The binder covered a largely helical surface of a VapC family toxin from a type II toxin-antitoxin system of Acidiferrobacter sp. Aromatic and aliphatic side chains from the helices and adjoining loops formed nonpolar patches among charged residues.

Target sequence: MILYLDTSAYVRLYVREEGHGFVWQASQKAQQIAVHRIAYAETRAAPTKMLCMDRLTRREVTSIKKVFESDWDKTLRIVPDERMMRRAGDFAEYYNLRGYDSVHLAAAESLIIGHGSGFLHAVGLSLLTAD

The starting design, a 76-residue minibinder, met this surface with its first two helices.

Starting sequence: QIRFSDKKSKLVLLNLKFMRAFGSAMSSKEEEVDEKVDEFFKILEEANELLKKPEVTSDDIESFEKAEKEFAEKFQ

Predicted complex (target, then binder):
């Protein structure tokens, strides 16, 4: 199974916040993790923000960065194109989503379609988790 | 509003509904994590089986939505 994670879920792999244990265990059962490529920027930003909030030390931020960078090249990174972004626009209208959430949904759909009938796994996560 | 009319749109809807269940699952106690992950993957495998079908029906959608809600309620 290929497990698609939105950026909020993906960041949980590298920071010890609520939900880390669940996302980490889920990632261990998956054969492959897939993300939108924007997850790189978000995963670099989150530990620094937590440092500013005194939730991490500088040593912890450095350690998280090293682990994340080591993993990044092994992660399936979905690269958006014009067709995918137009599809995201359709999702935003259809589901009344924020543009960011619709981008993740379009990336997850692209993964489902691209792997065909023989091997198709996808999960959008946390895109609609609020509330 | 745009309606989804093809099988791929139905599958995306199933994944969207299940994403809400995952978000509910993230607040679990550590002692429940293994059980919750196992149940989460069962629902993912059900979604994958629906993806393999030549047609996804309204009953398939309703059944999956019920499973998602039960998961969210069980692991609040």
């Amino acid at each position: 199974m290929i497990l698609y994670l939105d950026t909020s879920a993906y960041v949980r792999l590298y920071v010890r916040e609520e939900g880390h244990g669940f996302v980490w265990q889920a990632s261990q059962k998956a054969q492959q993790i897939a993300v939108h490529r924007i997850a790189y920027a978000e995963t670099r930003a989150a530990p620094t923000k937590m440092l500013c909030m005194d939730r991490l030390t500088r040593r912890e931020v450095t350690s998280i960065k090293k682990v994340f960078e080591s993993d990044w090249d092994k992660t399936l990174r979905i690269v958006p194109d014009e067709r995918m972004m137009r599809r995201a626009g359709d999702f935003a209208e259809y589901y009344n989503l924020r543009g960011y959430d619709s981008v993740h949904l379009a990336a997850a759909e692209s993964l489902i379609i691209g792997h065909g009938s023989g091997f198709l796994h996808a999960v959008g996560l946390s895109l609609l988790t609020a509330d | 509003q745009i309606r989804f009319s093809d099988k791929k749109s139905k599958l995306v809807l199933l994944n969207l509904k299940f994403m809400r269940a995952f978000g509910s699952a993230m607040s679990s106690k550590e002692e429940e994590v293994d059980e919750k992950v196992d149940e989460f993957f069962k629902i993912l495998e059900e979604a994958n089986e629906l993806l393999k079908k030549p047609e996804v029906t309204s009953d398939d959608i309703e059944s999956f939505e019920k499973a998602e809600k039960e998961f969210a309620e069980k692991f609040q």

Binder helix 1 ran from target Phe91, Tyr95 and Leu105 past Leu125 to Phe22, while helix 2 lay against target Phe22, Gln25, Lys29 and Met1. All structures and binding outcomes described here were computational predictions, not measurements. Each candidate carried mutations in the binder and was compared with the reference, the best design up to that point.

## Candidate 1

The mutations p.Met19Gln + p.Phe22Asn + p.Lys36Arg changed a methionine lying against target Gly124 and Leu125, and two residues touching target Phe22. They were predicted to impair binding. No reliable pose emerged, but polar amides may have been poor substitutes for nonpolar packing.

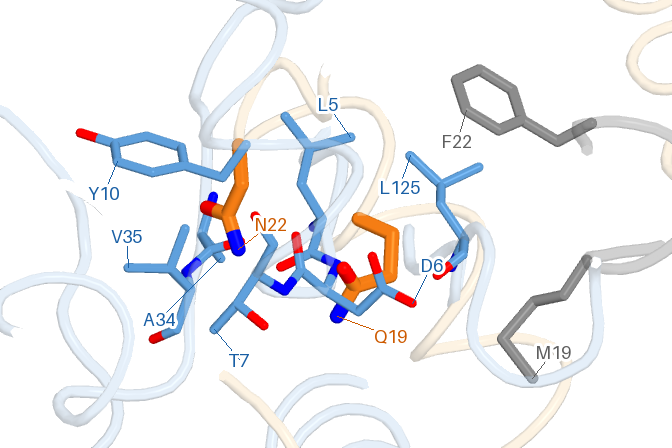
Mutations p.Met19Gln + p.Phe22Asn are overlaid on the reference pose near target Tyr10 and Leu125, with old side chains gray, new ones orange and target residues blue. The close-ups each come from a single predicted structure, whose polar contacts are dashed; some don't hold up in repeat predictions, and the text doesn't count them.

## Candidate 2

Before p.Phe22Tyr + p.Met26Thr + p.Val33Ala, binder Phe22 touched target Phe22, Met26 met target Arg12 and Gly19, and Val33 met target Gln25. The candidate was inferior by the score and could not be placed confidently. Shorter side chains at positions 26 and 33 may have cost packing.

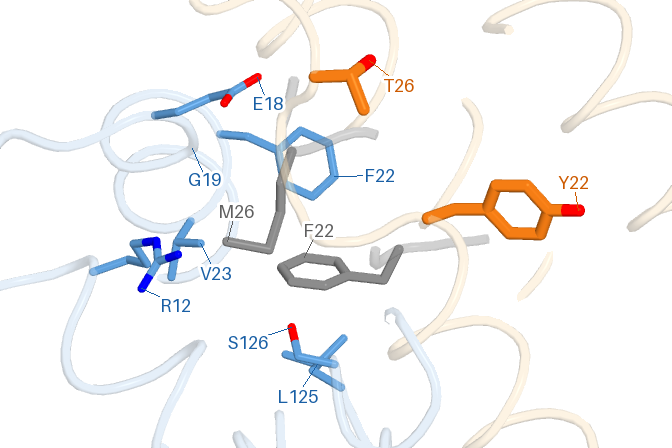
Mutations p.Met26Thr + p.Phe22Tyr are overlaid on the reference pose near target Arg12, Gly19 and Phe22.

## Candidate 3

In p.Arg3Lys + p.Leu13Ile + p.Ser27Gly, the original residues respectively grazed target Tyr94 and rested on Tyr95 and Glu18. Predicted binding was essentially unchanged, and the reference stayed. In a shifted pose, binder Ile13 reached target Leu105 as well as Tyr95, and the Gly27 backbone hydrogen-bonded to target Glu18. Binder Ala25 left target Phe22, perhaps offsetting these gains.

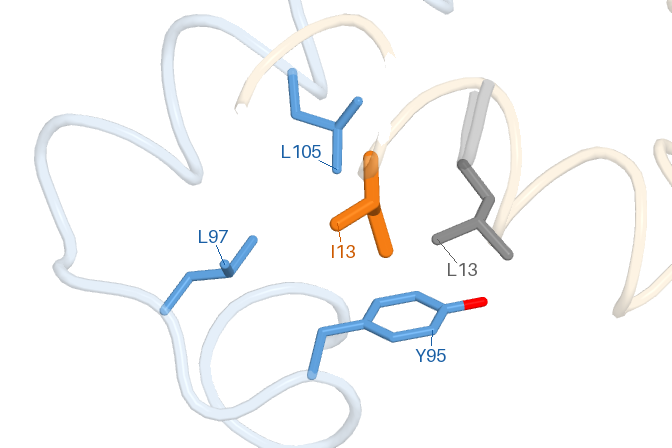
Mutation p.Leu13Ile is shown with target Tyr95, Leu97 and Leu105.

## Candidate 4

The set p.Phe4Trp + p.Asn15Leu + p.Val37Tyr altered two residues with marginal contacts and a helix 2 valine seated against target Phe22, Gln25 and Lys29. It was expected to reduce affinity. The pose was uncertain, although tyrosine may have been too bulky for the valine's site.

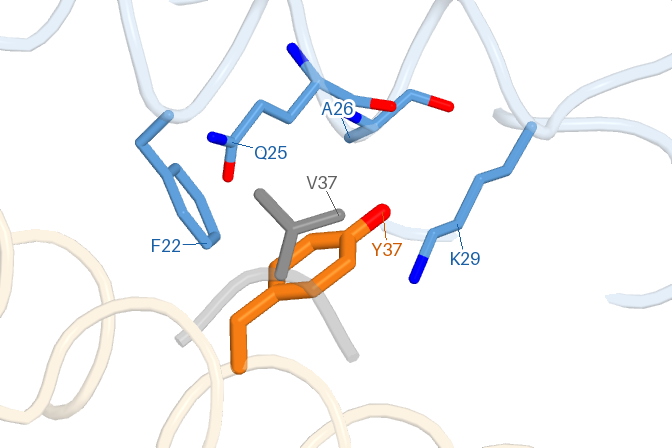
Mutation p.Val37Tyr is shown with target Phe22, Gln25, Ala26 and Lys29.

## Candidate 5

Before p.Lys8Arg + p.Asp34Lys + p.Phe40Glu, binder Lys8 skimmed target Glu109 and Ile113, Asp34 hydrogen-bonded to target Gln25, and Phe40 lay against target Phe22. Binding was predicted to be severely impaired, with no dependable pose. Possible causes were a carboxylate replacing an aromatic contact and added positive charge near target Lys29.

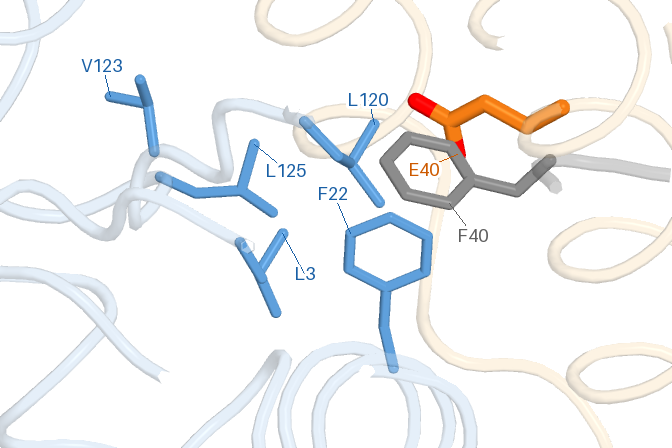
Mutation p.Phe40Glu is shown with target Leu3, Phe22 and Leu125.

## Candidate 6

The mutations p.Ile2Thr + p.Leu44His + p.Lys52Phe replaced a loop residue without a stable partner, a leucine against target Met1 and Val123, and a lysine grazing target Ser117. This design was inferior by the score. Its placement was unresolved, but the more polar histidine plausibly suited the leucine's nonpolar neighbors poorly.

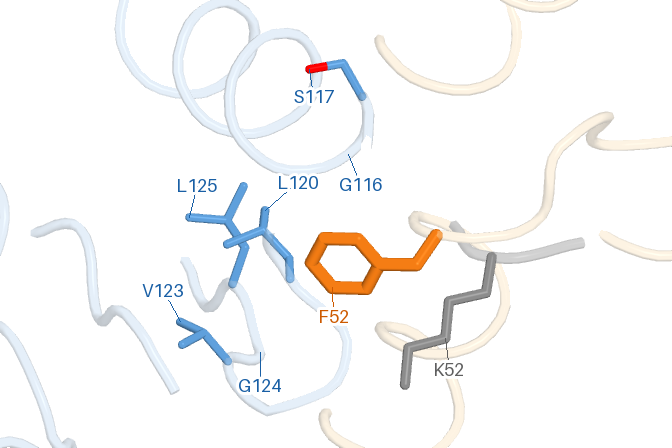
Mutation p.Lys52Phe is shown with target Ser117, Leu120 and Val123.

## Candidate 7

In p.Phe4Val + p.Phe22Asn + p.Asn48Ala, the first residue had brushed target Arg87 and Tyr95, while the others had contacted target Phe22 and His121, respectively. Reduced affinity was expected, and no trustworthy pose was obtained. Asn22 was shared with candidate 1, suggesting that the binder's ring mattered there.

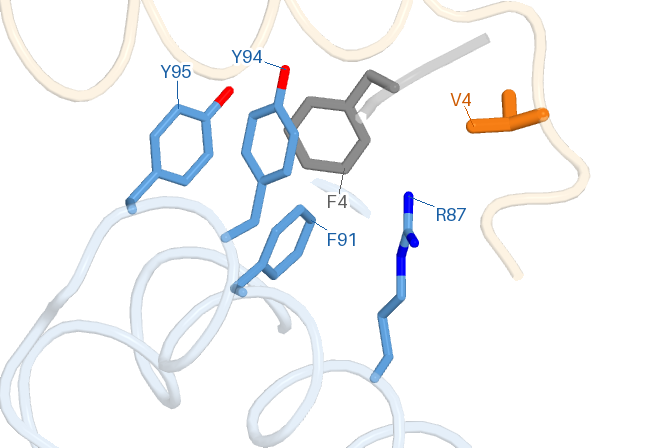
Mutation p.Phe4Val is overlaid on the reference pose near target Arg87, Phe91 and Tyr95.

## Candidate 8

On helix 1, p.Leu16Phe + p.Met19Ser + p.Ser27Ala changed a leucine against target Tyr95, a methionine against target Gly124 and Leu125, and a serine against target Glu18. The combination was predicted to improve binding and became the reference.

The binder shifted, placing Phe16 against target Asp101 and Leu105. Binder Ser19 had no lasting contact, and Ala27 stayed on target Glu18. A larger ring beside a smaller residue 19 may have let the helix settle better, although neither mutation was tested alone.

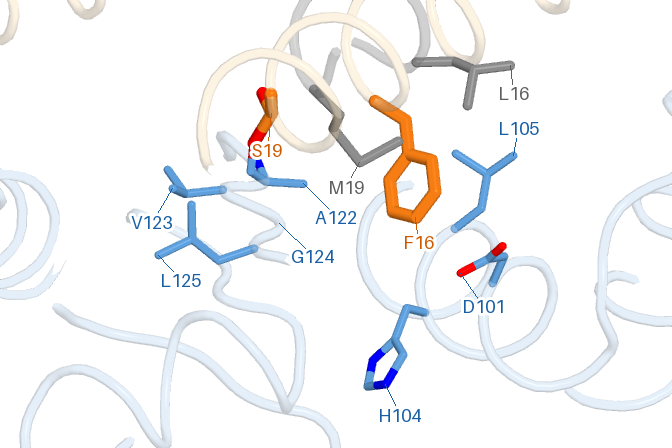
Mutations p.Leu16Phe + p.Met19Ser are shown with target Asp101, Leu105, Gly124 and Leu125.

## Candidate 9

Before p.Leu13Phe + p.Ala27Ser + p.Val37Ile, binder Leu13 touched target Tyr95, Ala27 touched target Glu18, and Val37 sat among target Phe22, Gln25 and Ala26. The candidate was far inferior by the score. Crowding at position 37 was possible, but without a reliable pose the size of the decline remained unexplained.

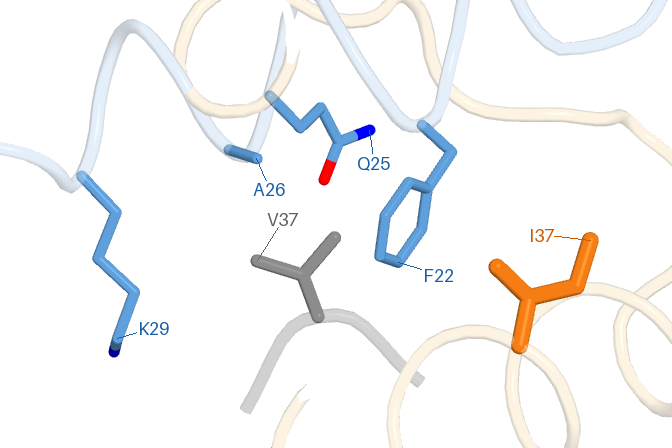
Mutation p.Val37Ile is overlaid on the reference pose near target Phe22, Gln25 and Ala26.

## Candidate 10

The set p.Val12Leu + p.Ser19Ala + p.Glu45Lys replaced a valine on target Glu109, a serine without a steady partner, and a glutamate on target Met1. It was expected to reduce affinity. Binder Leu12 added target Leu105, Ala19 grazed target Val123 to Leu125, and Lys45 kept target Met1. These contacts did not explain the decline.

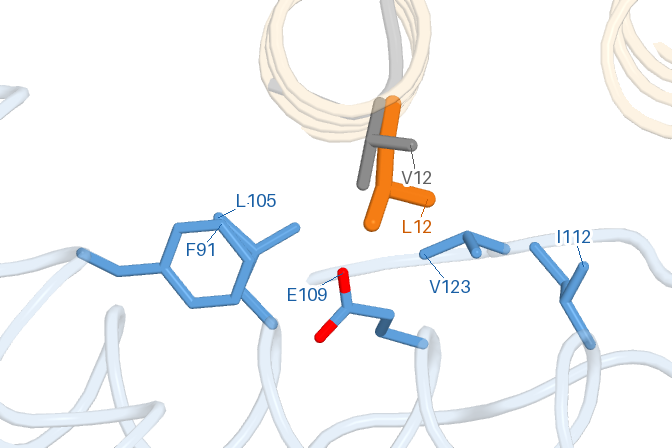
Mutation p.Val12Leu is shown with target Leu105, Glu109 and Ile112.

## Candidate 11

Before p.Phe4Leu + p.Leu13Tyr + p.Ser24Glu, the binder's loop residue Phe4 lay against target Arg87, Phe91 and Glu109, Leu13 met target Tyr95, and Ser24 had no stable contact. The mutations were expected to enhance affinity and were carried forward.

The pose moved again. Binder Leu4 met target Asp90, Phe91 and Tyr94, Tyr13 stayed on target Tyr95, and Glu24 remained free. Binder Ala27 exchanged its contact with target Glu18 for a backbone hydrogen bond to Gly19. The benefit may have come from this overall reseating.

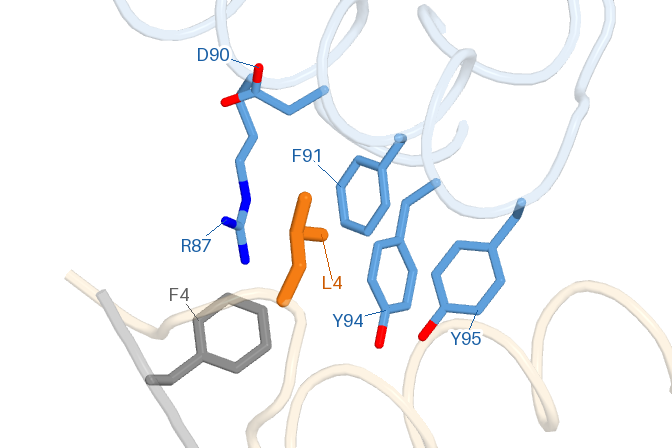
Mutation p.Phe4Leu is shown near target Asp90, Phe91 and Tyr94, with the earlier binder overlaid on the new pose.

## Candidate 12

The mutations p.Ser9Ala + p.Val12Leu + p.Arg20Lys all lay on helix 1. The serine had grazed target Arg87, Phe91 and Tyr95, the valine had touched target Glu109 and Ile112, and the arginine had formed a salt bridge with target Asp101 near Arg98. Superior by the score, this candidate became the reference.

Binder Ala9 rested on target Phe91, and Leu12 spanned target Leu105, Ala108, Glu109 and Ile112. Binder Lys20 kept the salt bridge and added target Ser126, while the backbones of Leu4 and Lys10 hydrogen-bonded to target Glu109 and Tyr95, respectively. Fuller nonpolar packing probably helped, though candidate 10 showed that Leu12 did not guarantee a gain.

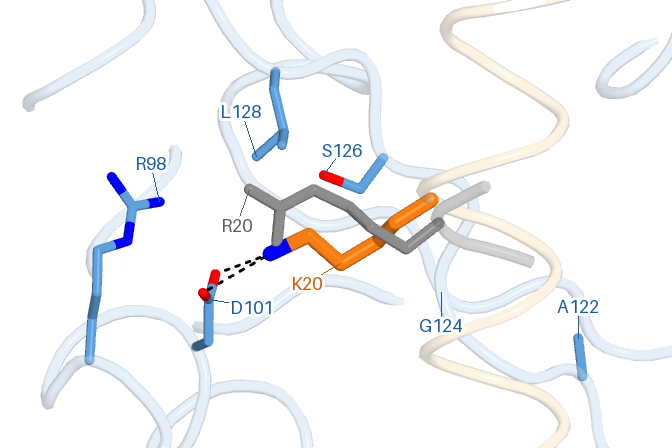
Mutation p.Arg20Lys is shown with target Arg98, Asp101 and Ser126.

## Candidate 13

In p.Gln1Asn + p.Glu31Lys + p.Val33Thr, the glutamine had skimmed target Ile113, the glutamate had lacked a steady partner, and the valine had rested on target Gln25. Impaired binding was predicted. Binder Lys31 reached target Gln25 while Thr33 only brushed it, and the hydrogen bond to target Tyr95 disappeared. As in candidate 2, losing the valine's packing may have contributed.

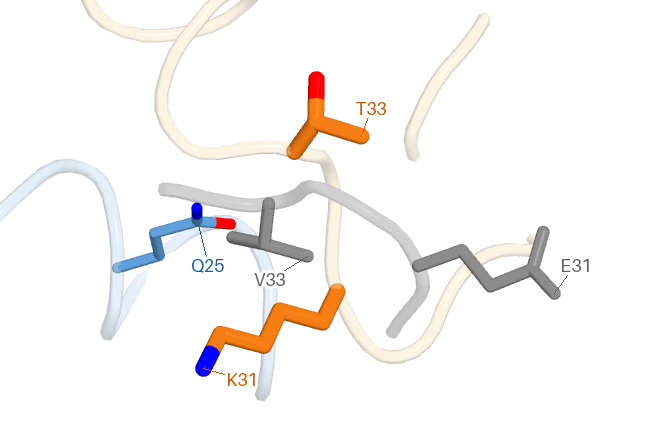
Mutations p.Val33Thr + p.Glu31Lys are shown near target Gln25, with the earlier binder overlaid on the new pose.

## Candidate 14

The set p.Ser19Ile + p.Phe22Tyr + p.Glu24Met changed the ring against target Phe22 and two residues lightly touching the target loop from Val123 to Leu128. It was inferior by the score. Binder Ile19 and Met24 gained packing on that loop, but Tyr22 held no stable contact. Its added hydroxyl may have disfavored a nonpolar site, consistent with candidate 2.

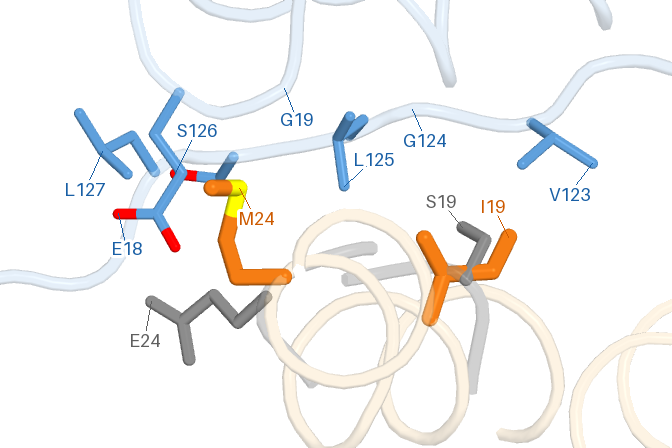
Mutations p.Glu24Met + p.Ser19Ile are shown with target Glu18, Val123, Leu125 and Leu127.

## Candidate 15

Before p.Tyr13Ser + p.Val37Ala + p.Glu45Gln, binder Tyr13 covered target Tyr95 and Leu105, Val37 met target Phe22, Gln25, Ala26 and Lys29, and Glu45 touched target Met1. The changes were expected to reduce affinity. Binder Ser13 retained only target Tyr95, Ala37 retained only target Phe22, and Gln45 just grazed target Met1. The smaller side chains probably left both helices underpacked.

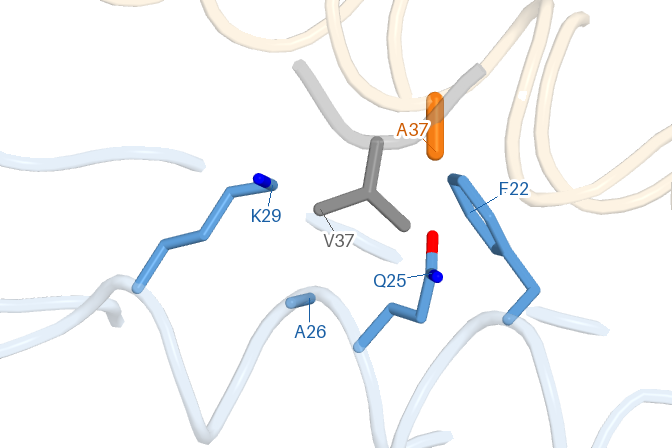
Mutation p.Val37Ala is shown with target Phe22, Gln25, Ala26 and Lys29.

## Candidate 16

The reversions p.Leu12Val + p.Phe16Leu + p.Ala27Ser replaced a leucine spanning target Leu105 to Ile112, a ring against target Asp101, His104, Leu105 and Gly124, and an alanine on target Glu18. They were predicted to impair binding. Binder Val12 lost target Ala108 and Glu109, and Leu16 touched only target Leu105 and Leu120. Ser27 kept target Glu18, so lost bulk at positions 12 and 16 seemed the likelier cause.

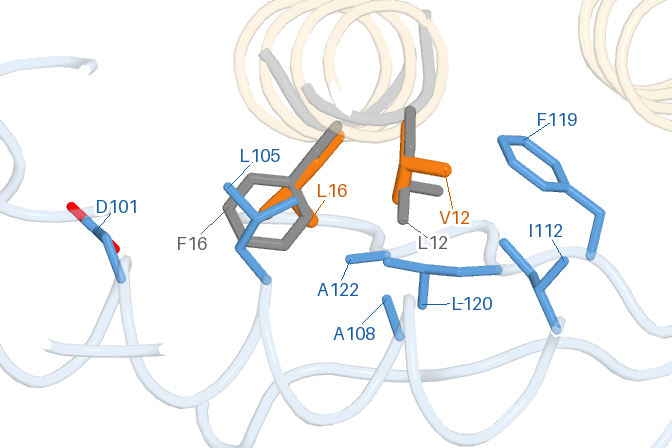
Mutations p.Leu12Val + p.Phe16Leu are shown with target Asp101, Leu105, Ala108 and Ile112.

## Candidate 17

Before p.Glu24Arg + p.Phe41Tyr + p.Glu45Leu, binder Glu24 skimmed target Ser126 to Leu128, Phe41 covered target Met1, Ala26, Lys29 and Ala30, and Glu45 touched target Met1. Expected affinity was about the same, so the reference was retained. Binder Tyr41 kept most of the ring's contacts and hydrogen-bonded to the backbone of target Ala26, while Arg24 and Leu45 made only glancing contacts. Packing lost at target Gly124 to Ser126 may have canceled any benefit.

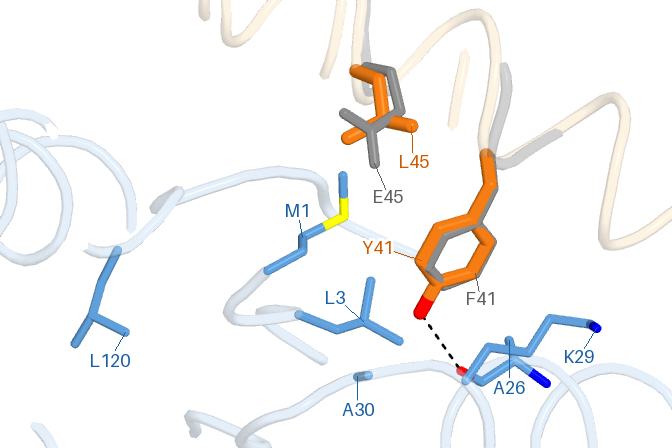
Mutations p.Phe41Tyr + p.Glu45Leu are shown with target Met1, Ala26 and Lys29.

## Final design and target preferences

Candidate 12 was the best design, far superior to the start by the score, with a confidently predicted interface. It combined its own mutations with those of candidates 8 and 11.

Final sequence: QIRLSDKKAKLLYLNFKFSKAFGEAMASKEEEVDEKVDEFFKILEEANELLKKPEVTSDDIESFEKAEKEFAEKFQ

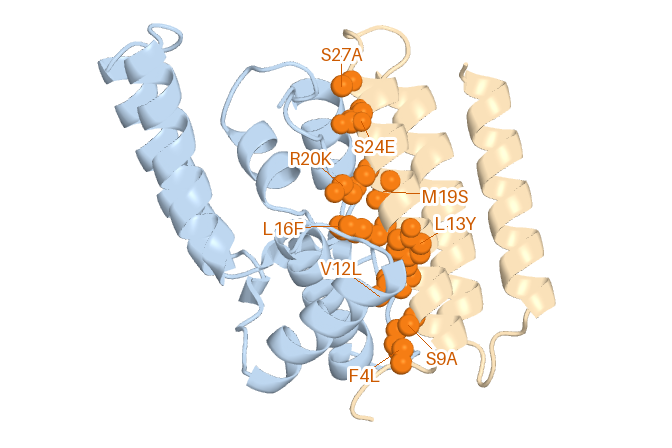
The final complex is shown with the target pale blue, the binder pale orange and side chains differing from the start as orange spheres.

Because mutations always came in groups, preferences at single positions remained inferences. On binder helix 1, the predictions favored Ala9 against target Phe91 and large side chains around target Leu105, namely Leu12, Tyr13 and Phe16. They also favored a small serine at position 19, a positive charge at 20 facing target Asp101, and phenylalanine at 22 against target Phe22.

On binder helix 2, they favored compact valines at positions 33 and 37 beside target Gln25. The interface also retained binder Phe40 on target Phe22, Leu44 on target Met1, Asp38 paired with target Lys29, and an aromatic ring at 41, where tyrosine appeared tolerated.

The predictions argued against asparagine or tyrosine at binder position 22, enlarging or shrinking Val37, shrinking residues 12, 13 or 16, and placing charged or polar side chains at 40 or 44.